# Supplementary Note: Sequence Changes in a Minibinder Against an Actinomycete Sigma-70 Factor

The target was the DNA-directed RNA polymerase sigma-70 factor from Actinomycetes, in the form given here.

Target sequence: MTSTGTERQAHLAGLLERARAGEAGALDGIVRELTPLLWHVTRAQGLDTADAADAVQTTWLELLRALHEIRSPHALTAWLVTAAKRESWRVQRQRRQTVPADTDDDRPDPRPEAAEHLIADERRRILWNHVQALPARCRELLRVVAMVDRPDYSQVAAALGMPHGSIGPTRGRCLTKLRDALLADPRWSKP

Starting binder sequence: MTKLEKRVLKVQFEVLFEQVKDGKDILLAFSFDDDDDDNEEKIKKNFSKESKYLREMYYEVIES

Computed backbone of the complex, before any changes:
């Protein structure tokens, strides 16, 4: 019996062949399967929700122009992730060079609404701050593995340029770094 | 924008809405408190602000 990753690769290969032949339904399947990966890759680059959605959108439009060049599920995944990262970096550079003087995207202090929601928001904020402080490889890996429903480690390895066998051990080391940082933070450890 | 482009963007926005709506939060995956499972609905509510941007982009793209 082949692994779940092999079955998923065969499924994606079938979808890719049909999409290259012009079947719109197969393209829908590819988009549905790989969009969660692209979302979390772009969020791991530090983009907010709106910018990440824009980067994913642009990536899919670019794929439509490149689809005829892509021959395998690994090549498809690698191409998409590379394009999404490139677009994320472009958006970040554009923000630094053309930041509006006063916009709704960078308010100094958005107001939380209720006290109960402040407690949950504070723990979430502390967690995200520590995740963002991790090395870039850890941010990408933890976000993709933790947030993508049923991650395929073969797909994750391809997306992140990692050896397949290294995903588990790297995740473990990254989680240890995160746990240690959280436990050292008095705001996270129950005062 | 072509018909195929609109189709692809519609599908990817549907998936993005599911990602934000489902709110599978990194907090749940990395929590070290055993009591944290009862906060899942609060976490999903906090993602509703982010889904506003996705809804606006969806209507901008789909409406012709």
């Amino acid at each position: 019996m082949t692994s779940t990753g092999t079955e998923r690769q065969a499924h994606l290969a079938g979808l890719l062949e049909r999409a290259r032949a012009g079947e719109a339904g197969a393209l829908d399947g590819i988009v549905r399967e790989l969009t969660p990966l692209l979302w979390h890759v772009t969020r791991a680059q530090g983009l907010d929700t709106a910018d990440a959605a824009d980067a994913v959108q642009t990536t899919w439009l670019e794929l439509l122009r490149a689809l005829h060049e892509i021959r395998s599920p690994h090549a498809l995944t690698a191409w998409l992730v590379t394009a999404a990262k490139r677009e994320s970096w472009r958006v970040q550079r554009q923000r630094r060079q053309t930041v509006p003087a006063d916009t709704d995207d960078d308010r100094p202090d958005p107001r939380p609404e209720a006290a109960e929601h402040l407690i949950a928001d504070e723990r979430r904020r502390i967690l995200w701050n520590h995740v963002q402080a991790l090395p870039a490889r850890c941010r990408e890996l933890l976000r993709v593995v933790a947030m993508v429903d049923r991650p395929d480690y073969s797909q994750v390895a391809a997306a992140l340029g990692m050896p397949h066998g290294s995903i588990g051990p790297t995740r473990g080391r990254c989680l240890t770094k995160l746990r240690d940082a959280l436990l050292a933070d008095p705001r996270w450890s129950k005062p | 924008m072509t018909k195929l482009e609109k189709r692809v963007l519609k599908v990817q926005f549907e998936v993005l809405f599911e990602q934000v709506k489902d709110g599978k939060d990194i907090l749940l995956a990395f929590s070290f408190d055993d009591d944290d499972d009862d906060n899942e609905e609060k976490i999903k509510k906090n993602f509703s602000k982010e889904s506003k941007y996705l809804r606006e982009m969806y209507y901008e793209v789909i409406e012709s």

Every structure and every effect on binding described below came from a structure prediction model, and is best taken as a reasonable guess, not a measurement.

## The second helix and the acidic residues of the first

Trial 1 made one mutation to the starting design, S51->T. S51 sat on the binder's second helix and had no lasting contact with the target. Computed binding stayed about level, so the starting design remained the best design so far. T51 found no lasting contact either. The pose shifted a little, and three nonpolar contacts from the first helix were lost: I26 with the target's V131, A29 with A146 and F30 with L142. A side chain that met nothing before or after had little direct influence to exert, which probably explains the small effect.

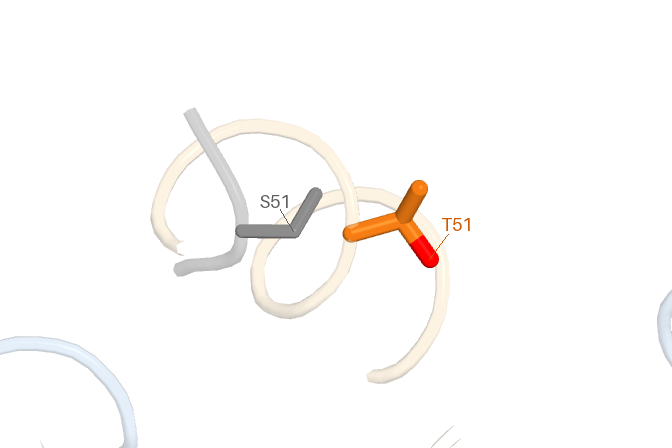
Close-up of S51->T, with the old side chain in gray and the new one in orange, the old binder laid onto the new pose; target residues would be blue, but none is close enough to be drawn. Dashes in these pictures mark polar contacts in a single prediction; some don't hold up in repeat predictions, and the text doesn't count them.

Trial 2 combined E5->R + E14->Y, both on the first helix. E5 lay against the target's L61 and L64, while E14 formed a salt bridge with the target's R32. The pair came out behind in the prediction and was dropped. The model could not place the variant reliably, so its new contacts cannot be read. Tyrosine has no negative charge to offer R32, which may have contributed, but the two mutations were not separated.

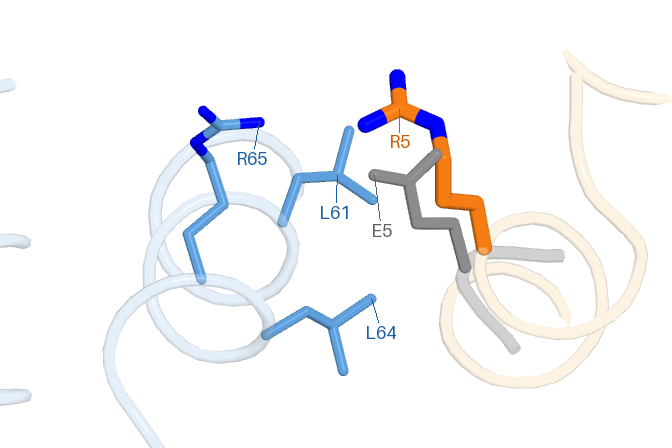
Close-up of E5->R, with the target's L61, L64 and R65.

Trial 3 tested F47->Y on the second helix, again starting from the original sequence. F47 had no lasting contact with the target. Computed binding went up, and Y47 was carried forward. The new tyrosine did not touch the target either; the pose shifted, and I26 lost its contact with the target's V131. The contacts do not explain the gain.

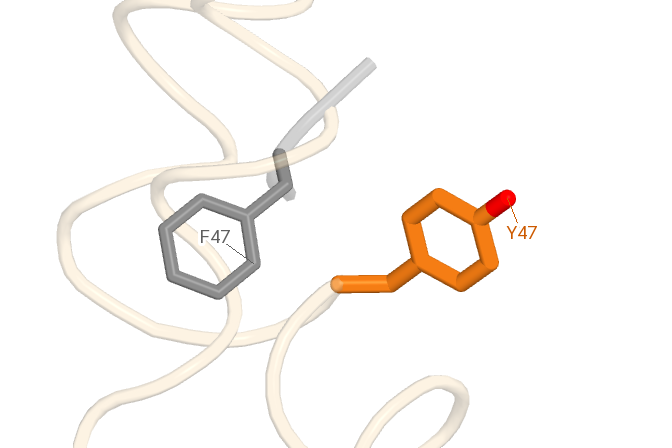
Close-up of F47->Y, the old binder laid onto the new pose, with no target residue close enough to be drawn.

## The first helix from Q12 to L28

Trial 4 brought together Q12->M + D25->L + S51->T. Q12 touched the target's W60, D25 touched nothing steadily, and S51 had only a slight contact with the target's R171. The trio came out ahead in the prediction and became the best design so far. M12 now met the target's V56 and Q57 as well as W60, L25 rested on W128 and A146, and T51 reached D149. The pose also shifted: K21 gained M147, D22 gained R124 and I26 gained W188, while I26 lost W128, A29 lost A146 and F30 lost L142. Two nonpolar side chains meeting largely nonpolar target residues is a plausible reason, though no single mutation can be credited.

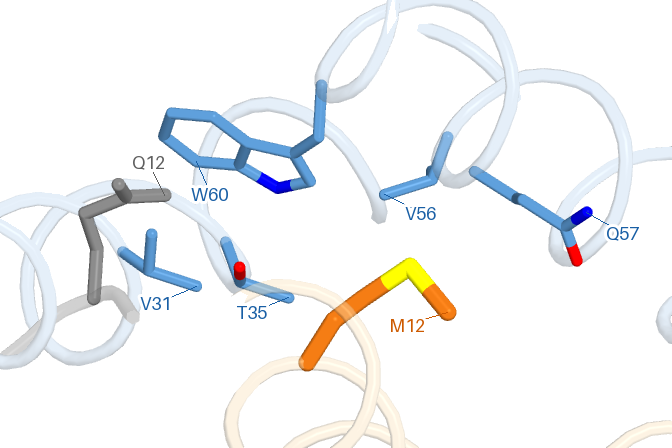
Close-up of Q12->M, the old binder laid onto the new pose, with the target's V31, T35, V56, Q57 and W60.

Trial 5 changed three positions on the first helix, V15->M + K24->R + L28->H. V15 nestled against the target's R32, T35 and P36; the side chain of K24 hydrogen-bonded to the backbone of V145; L28 touched L175. Computed binding went down by a wide margin, and the three were discarded. The predicted pose was too uncertain to show what the new residues did. Putting a more polar histidine where leucine had met the target's L175 may have hurt, but the trial cannot single it out.

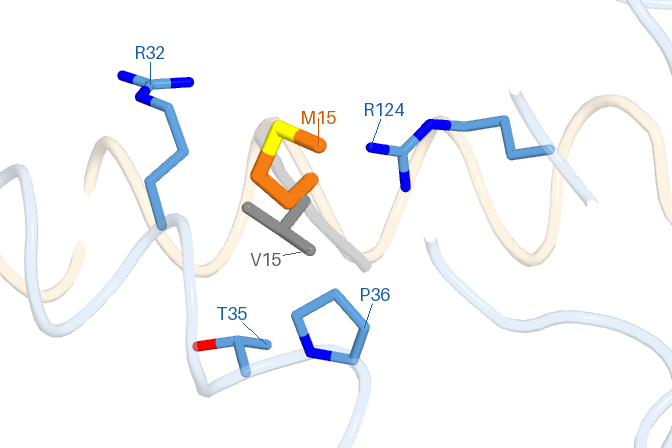
Close-up of V15->M, the variant laid onto the earlier design's pose, with the target's R32, T35, P36 and R124.

Trial 6 paired L27->I on the first helix with R55->Q on the second. L27 had no lasting contact, and R55 only brushed the target's D149. The pair came out behind in the prediction, leaving the best design so far unchanged. Neither I27 nor Q55 held a steady contact, although the binder's L4 gained the target's L64. Glutamine gave up a positive charge near the acidic D149, a possible but modest reason; the contacts leave much of the drop unexplained.

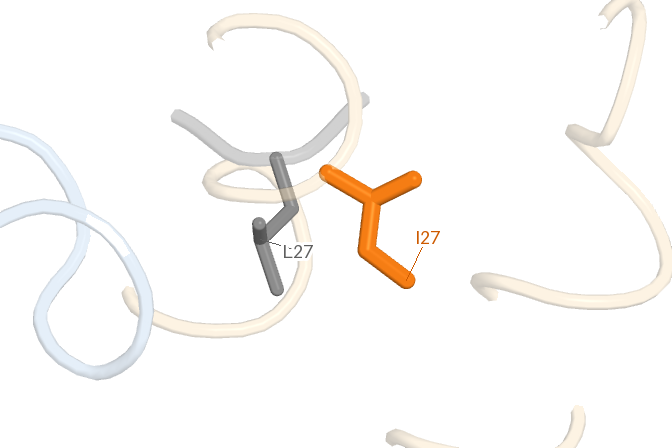
Close-up of L27->I, the old binder laid onto the new pose, with no target residue close enough to be drawn.

## The end of the first helix, around A29

Trial 7 was the single mutation A29->V. A29 sat near the end of the first helix, against the target's R179. Computed binding went down, and alanine was kept. V29 had only a faint contact with the target's L127, in a shifted pose. L4 gained the target's L64, but D22 lost R124 and came close to D149, an acid facing an acid. I26 also lost W188, and E40 lost its salt bridge with R171. These poorer charge pairings are a likely reason for the drop.

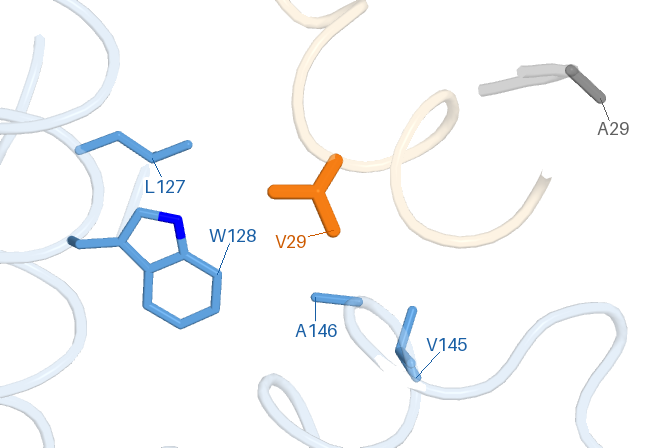
Close-up of A29->V, the old binder laid onto the new pose, with the target's L127, W128, V145 and A146.

Trial 8 joined D22->E + I26->P on the first helix with K44->G on the second. D22 touched the target's R124, L127 and W128 and hydrogen-bonded to W128; I26 lay on L127 and W188; K44 sat near R171, positive beside positive. The trio came out behind in the prediction and was not kept. E22 ended up near the target's D149, P26 made only a slight contact with A146, and G44 touched nothing steadily. L4 gained L64, but V8 lost V31, K21 lost M147 and L25 lost W128. Placing E22's negative charge near D149 probably did not help, though the three changes cannot be told apart.

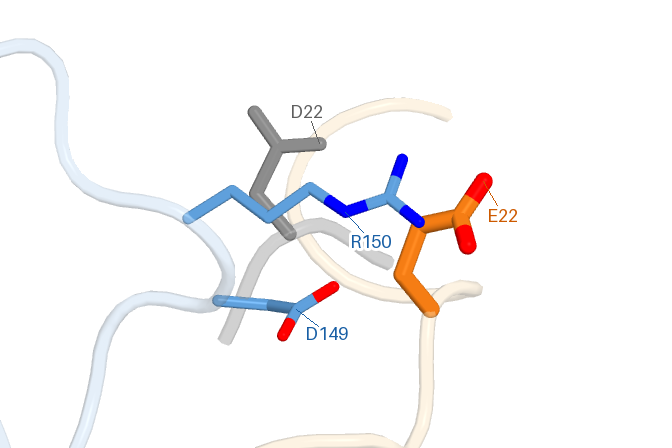
Close-up of D22->E, the old binder laid onto the new pose, with the target's D149 and R150.

Trial 9 returned to the same alanine with A29->T. As before, A29 rested against the target's R179. Computed binding went down sharply, and the mutation was dropped. T29 had no lasting contact, and the binder was predicted in a different pose. Threonine is bulkier than alanine and adds a polar hydroxyl; either may have disfavored the original placement.

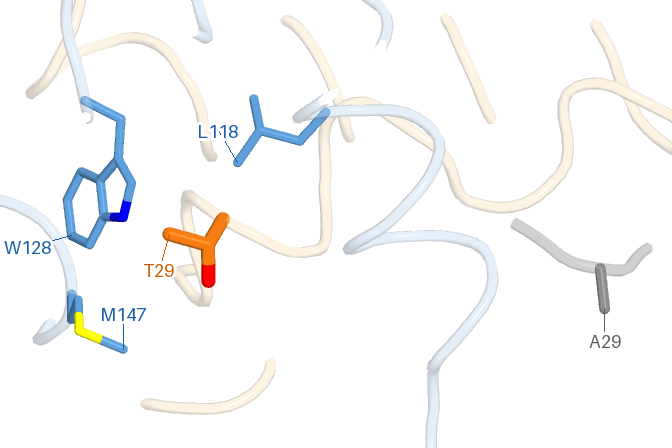
Close-up of A29->T, the old binder laid onto the new pose, with the target's L118, W128 and M147.

## The K21 to K24 stretch and K44

Trial 10 combined K21->E + K24->F, two neighboring positions on the first helix. K21 touched the target's W128, A146 and M147, and the side chain of K24 hydrogen-bonded to the backbone of V145. The pair came out far ahead in the prediction and became the best design so far. E21 kept only M147, and F24 now lay on A146. Nearby, E18 gained the target's R124, while L25 lost A146. A nonpolar aromatic ring on the nonpolar A146 is one likely source of the gain, but the share owed to each mutation is unknown.

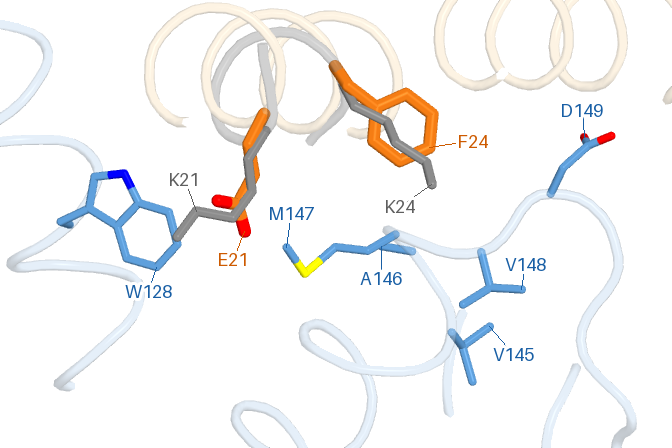
Close-up of K21->E + K24->F, with the target's W128, V145, A146, M147, V148 and D149.

Trial 11 made the mutation K44->R on the second helix. K44 still sat near the target's R171, two positive charges close together. Computed binding was essentially unchanged, so lysine stayed. R44 gained a contact with the target's P151 but remained near R171. Since arginine carries the same charge as lysine, the repulsion was probably not relieved.

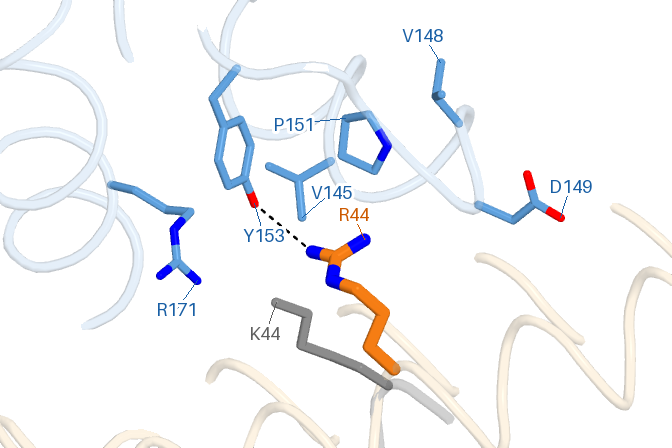
Close-up of K44->R, with the target's V145, V148, D149, P151, Y153 and R171.

## L16, L4 and their neighbors

Trial 12 tested L16->E + I26->L on the first helix. L16 was set against the target's T35, W39 and A53, and I26 against L127 and W188. The pair came out behind in the prediction and was rejected. E16 kept W39 and A53 but lost T35, whereas L26 held both of the contacts isoleucine had made. A charged glutamate against W39 and A53 is therefore the likelier problem, though this trial did not test it alone.

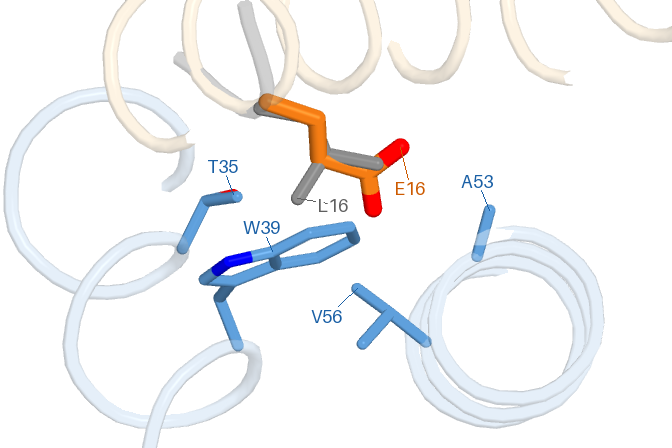
Close-up of L16->E, with the target's T35, W39, A53 and V56.

Trial 13 was L4->Q, near the start of the first helix. L4 touched the target's L27. Computed binding held about level, and leucine was retained. Q4 touched L27 and also L64. The added contact may have offset the cost of placing a polar group beside two leucines.

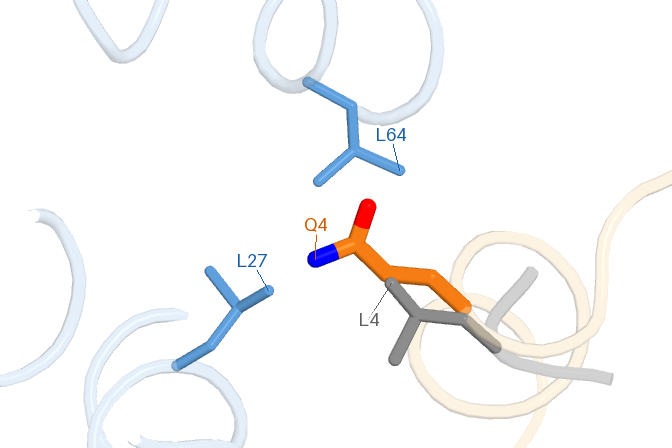
Close-up of L4->Q, with the target's L27 and L64.

Trial 14 put together L16->E + F32->A + I62->K. L16 again lay on the target's T35, W39 and A53; F32, at the far end of the first helix, met G172 and L175; I62, on the second helix, had no lasting contact. Computed binding went down by a large amount, and all three were dropped. E16 still touched the same three residues, A32 had only slight contact with L175 and T176, and K62 touched nothing steadily. The binder's M57 also lost A53. Contact alone evidently did not rescue the variant; a charge facing W39 and A53 is a reasonable suspect, but not an isolated one.

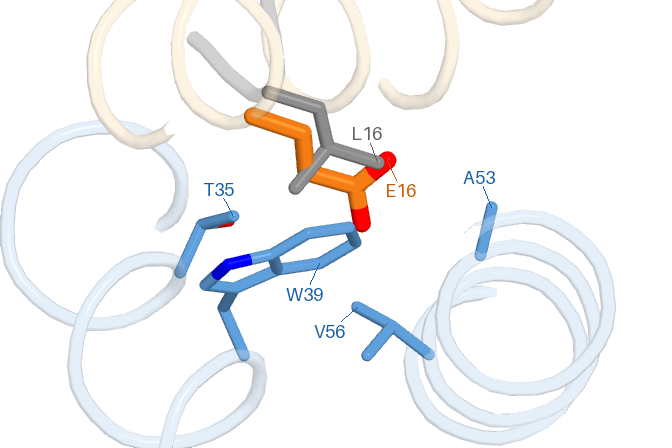
Close-up of L16->E, with the target's T35, W39, A53 and V56.

## Positions 44, 29 and 32 in combination

Trial 15 combined Q19->M + A29->V + K44->Y. Q19 touched the target's P36 and W39 and hydrogen-bonded to H40. A29 touched L178 and R179, and its backbone hydrogen-bonded to R179. K44 sat near the like-charged R171. The trio scored about even in the prediction and was not adopted. M19 kept P36 and W39 without the bond to H40, and V29 kept L178 and R179 without the backbone bond. Y44 touched A146, V148 and D149, and its side chain hydrogen-bonded to R171 and to the backbone of A146. F32 gained T176 and R179, and D33 gained a salt bridge with R179. The new polar contacts may simply have balanced the lost ones.

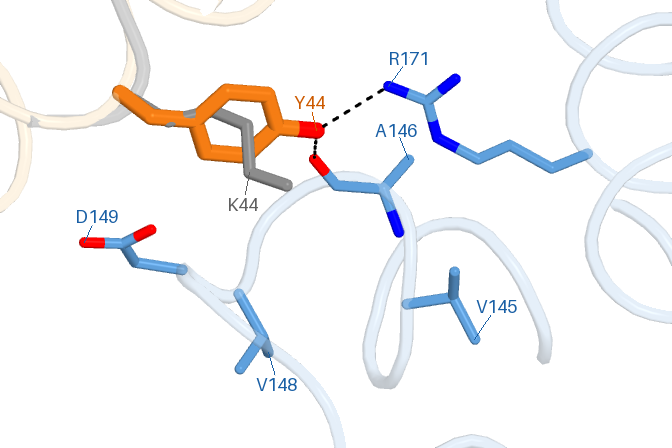
Close-up of K44->Y, with the target's V145, A146, V148, D149 and R171.

Trial 16 paired L16->E with K44->Y. L16 had its usual place on the target's T35, W39 and A53, and K44 its place near R171. Computed binding went down heavily, and neither mutation was kept. The model gave no dependable placement, so the new contacts are unknown. Because Y44 had been tolerated in the previous trio, the charge introduced at position 16 is the more likely cause.

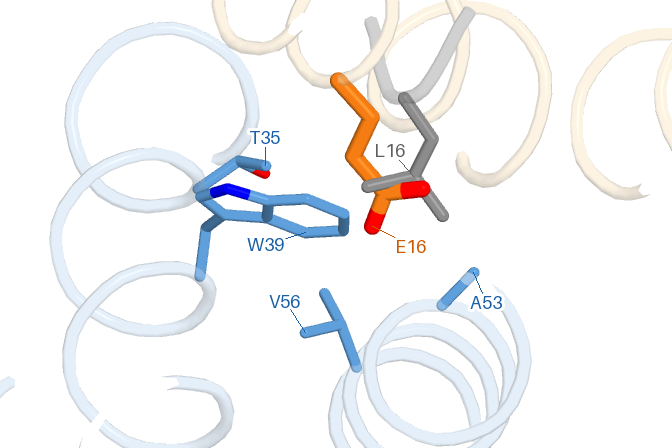
Close-up of L16->E, with the target's T35, W39, A53 and V56.

Trial 17 tested V11->I + F32->A + D35->G. V11 touched the target's D28, V31 and R32; F32 touched G172 and L175; D35, in the loop between the helices, touched nothing steadily. Computed binding barely moved, and the best design so far stood. I11 kept all three of valine's contacts, A32 kept only L175, and G35 remained without contact. D33 gained a salt bridge with the target's R179, which may have made up for the smaller side chain at position 32.

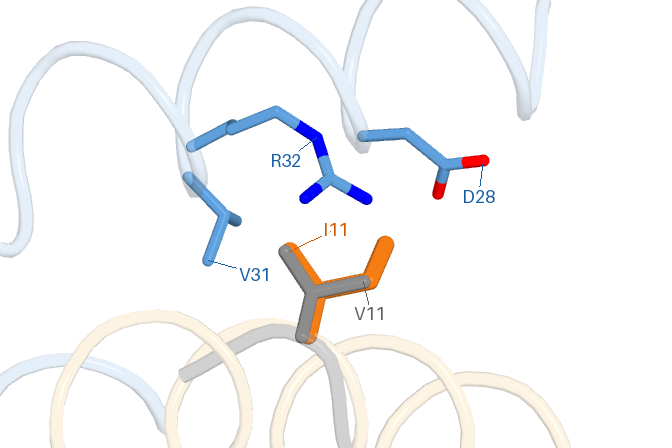
Close-up of V11->I, with the target's D28, V31 and R32.

Trial 18 joined L4->Q + A29->V at opposite ends of the first helix. L4 touched the target's L27; A29 touched L178 and R179, with its backbone bonded to R179. The pair came out level in the prediction and was not carried forward. Q4 kept L27, and V29 kept both contacts and the backbone hydrogen bond. With every listed contact preserved, a small effect is unsurprising.

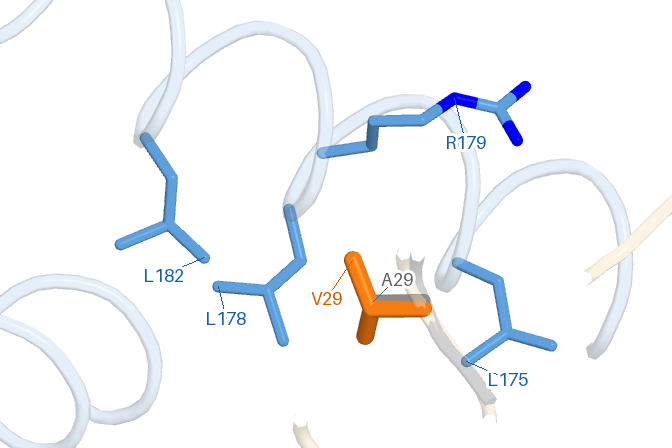
Close-up of A29->V, with the target's L175, L178, R179 and L182.

The overall best was the design from trial 10, which carried F47->Y, Q12->M, D25->L, S51->T, K21->E and K24->F and was predicted to bind far better than the starting design.

Final binder sequence: MTKLEKRVLKVMFEVLFEQVEDGFLILLAFSFDDDDDDNEEKIKKNYSKETKYLREMYYEVIES

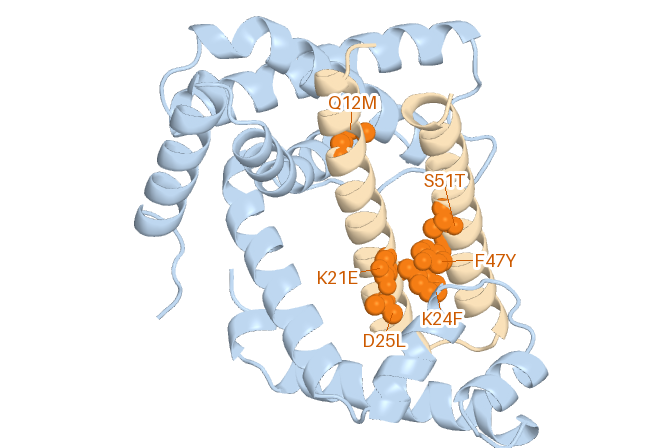
The whole final complex, with the target in pale blue, the binder in pale orange and the side chains that differ from the start as orange spheres.

## What this target wants from a binder

The predictions favor a first helix that lays a nonpolar stripe along the target. V8, V11, M12, V15 and L16 cover the stretch from L27 through W39 to W60, and F24, L25, I26, F30 and F32 continue toward A146, W128, L127, L175 and L182. Position 16 most clearly needs a nonpolar side chain: glutamate there fell behind in all three trials, although always with company. Methionine at 12, leucine at 25 and phenylalanine at 24 belonged to combinations that gained, so their individual worth remains open.

Around that stripe, the predictions favor charges opposite to the target's. In the final model, R7 pairs with D28, E14 with R32, E18 and D22 with R124, E40 with R171 and E50 with R43. Acids near D149 appeared in two variants that lost ground, so that approach is best avoided.

Position 29 favors a small residue. Threonine was strongly disfavored in an earlier background, while valine lost ground there but was tolerated, in combinations, in the final one. Positions 4 and 44 look more forgiving: glutamine at 4 and arginine at 44 each left computed binding about level. Finally, F47->Y helped on its own without touching the target, a reminder that contacts do not account for every predicted gain.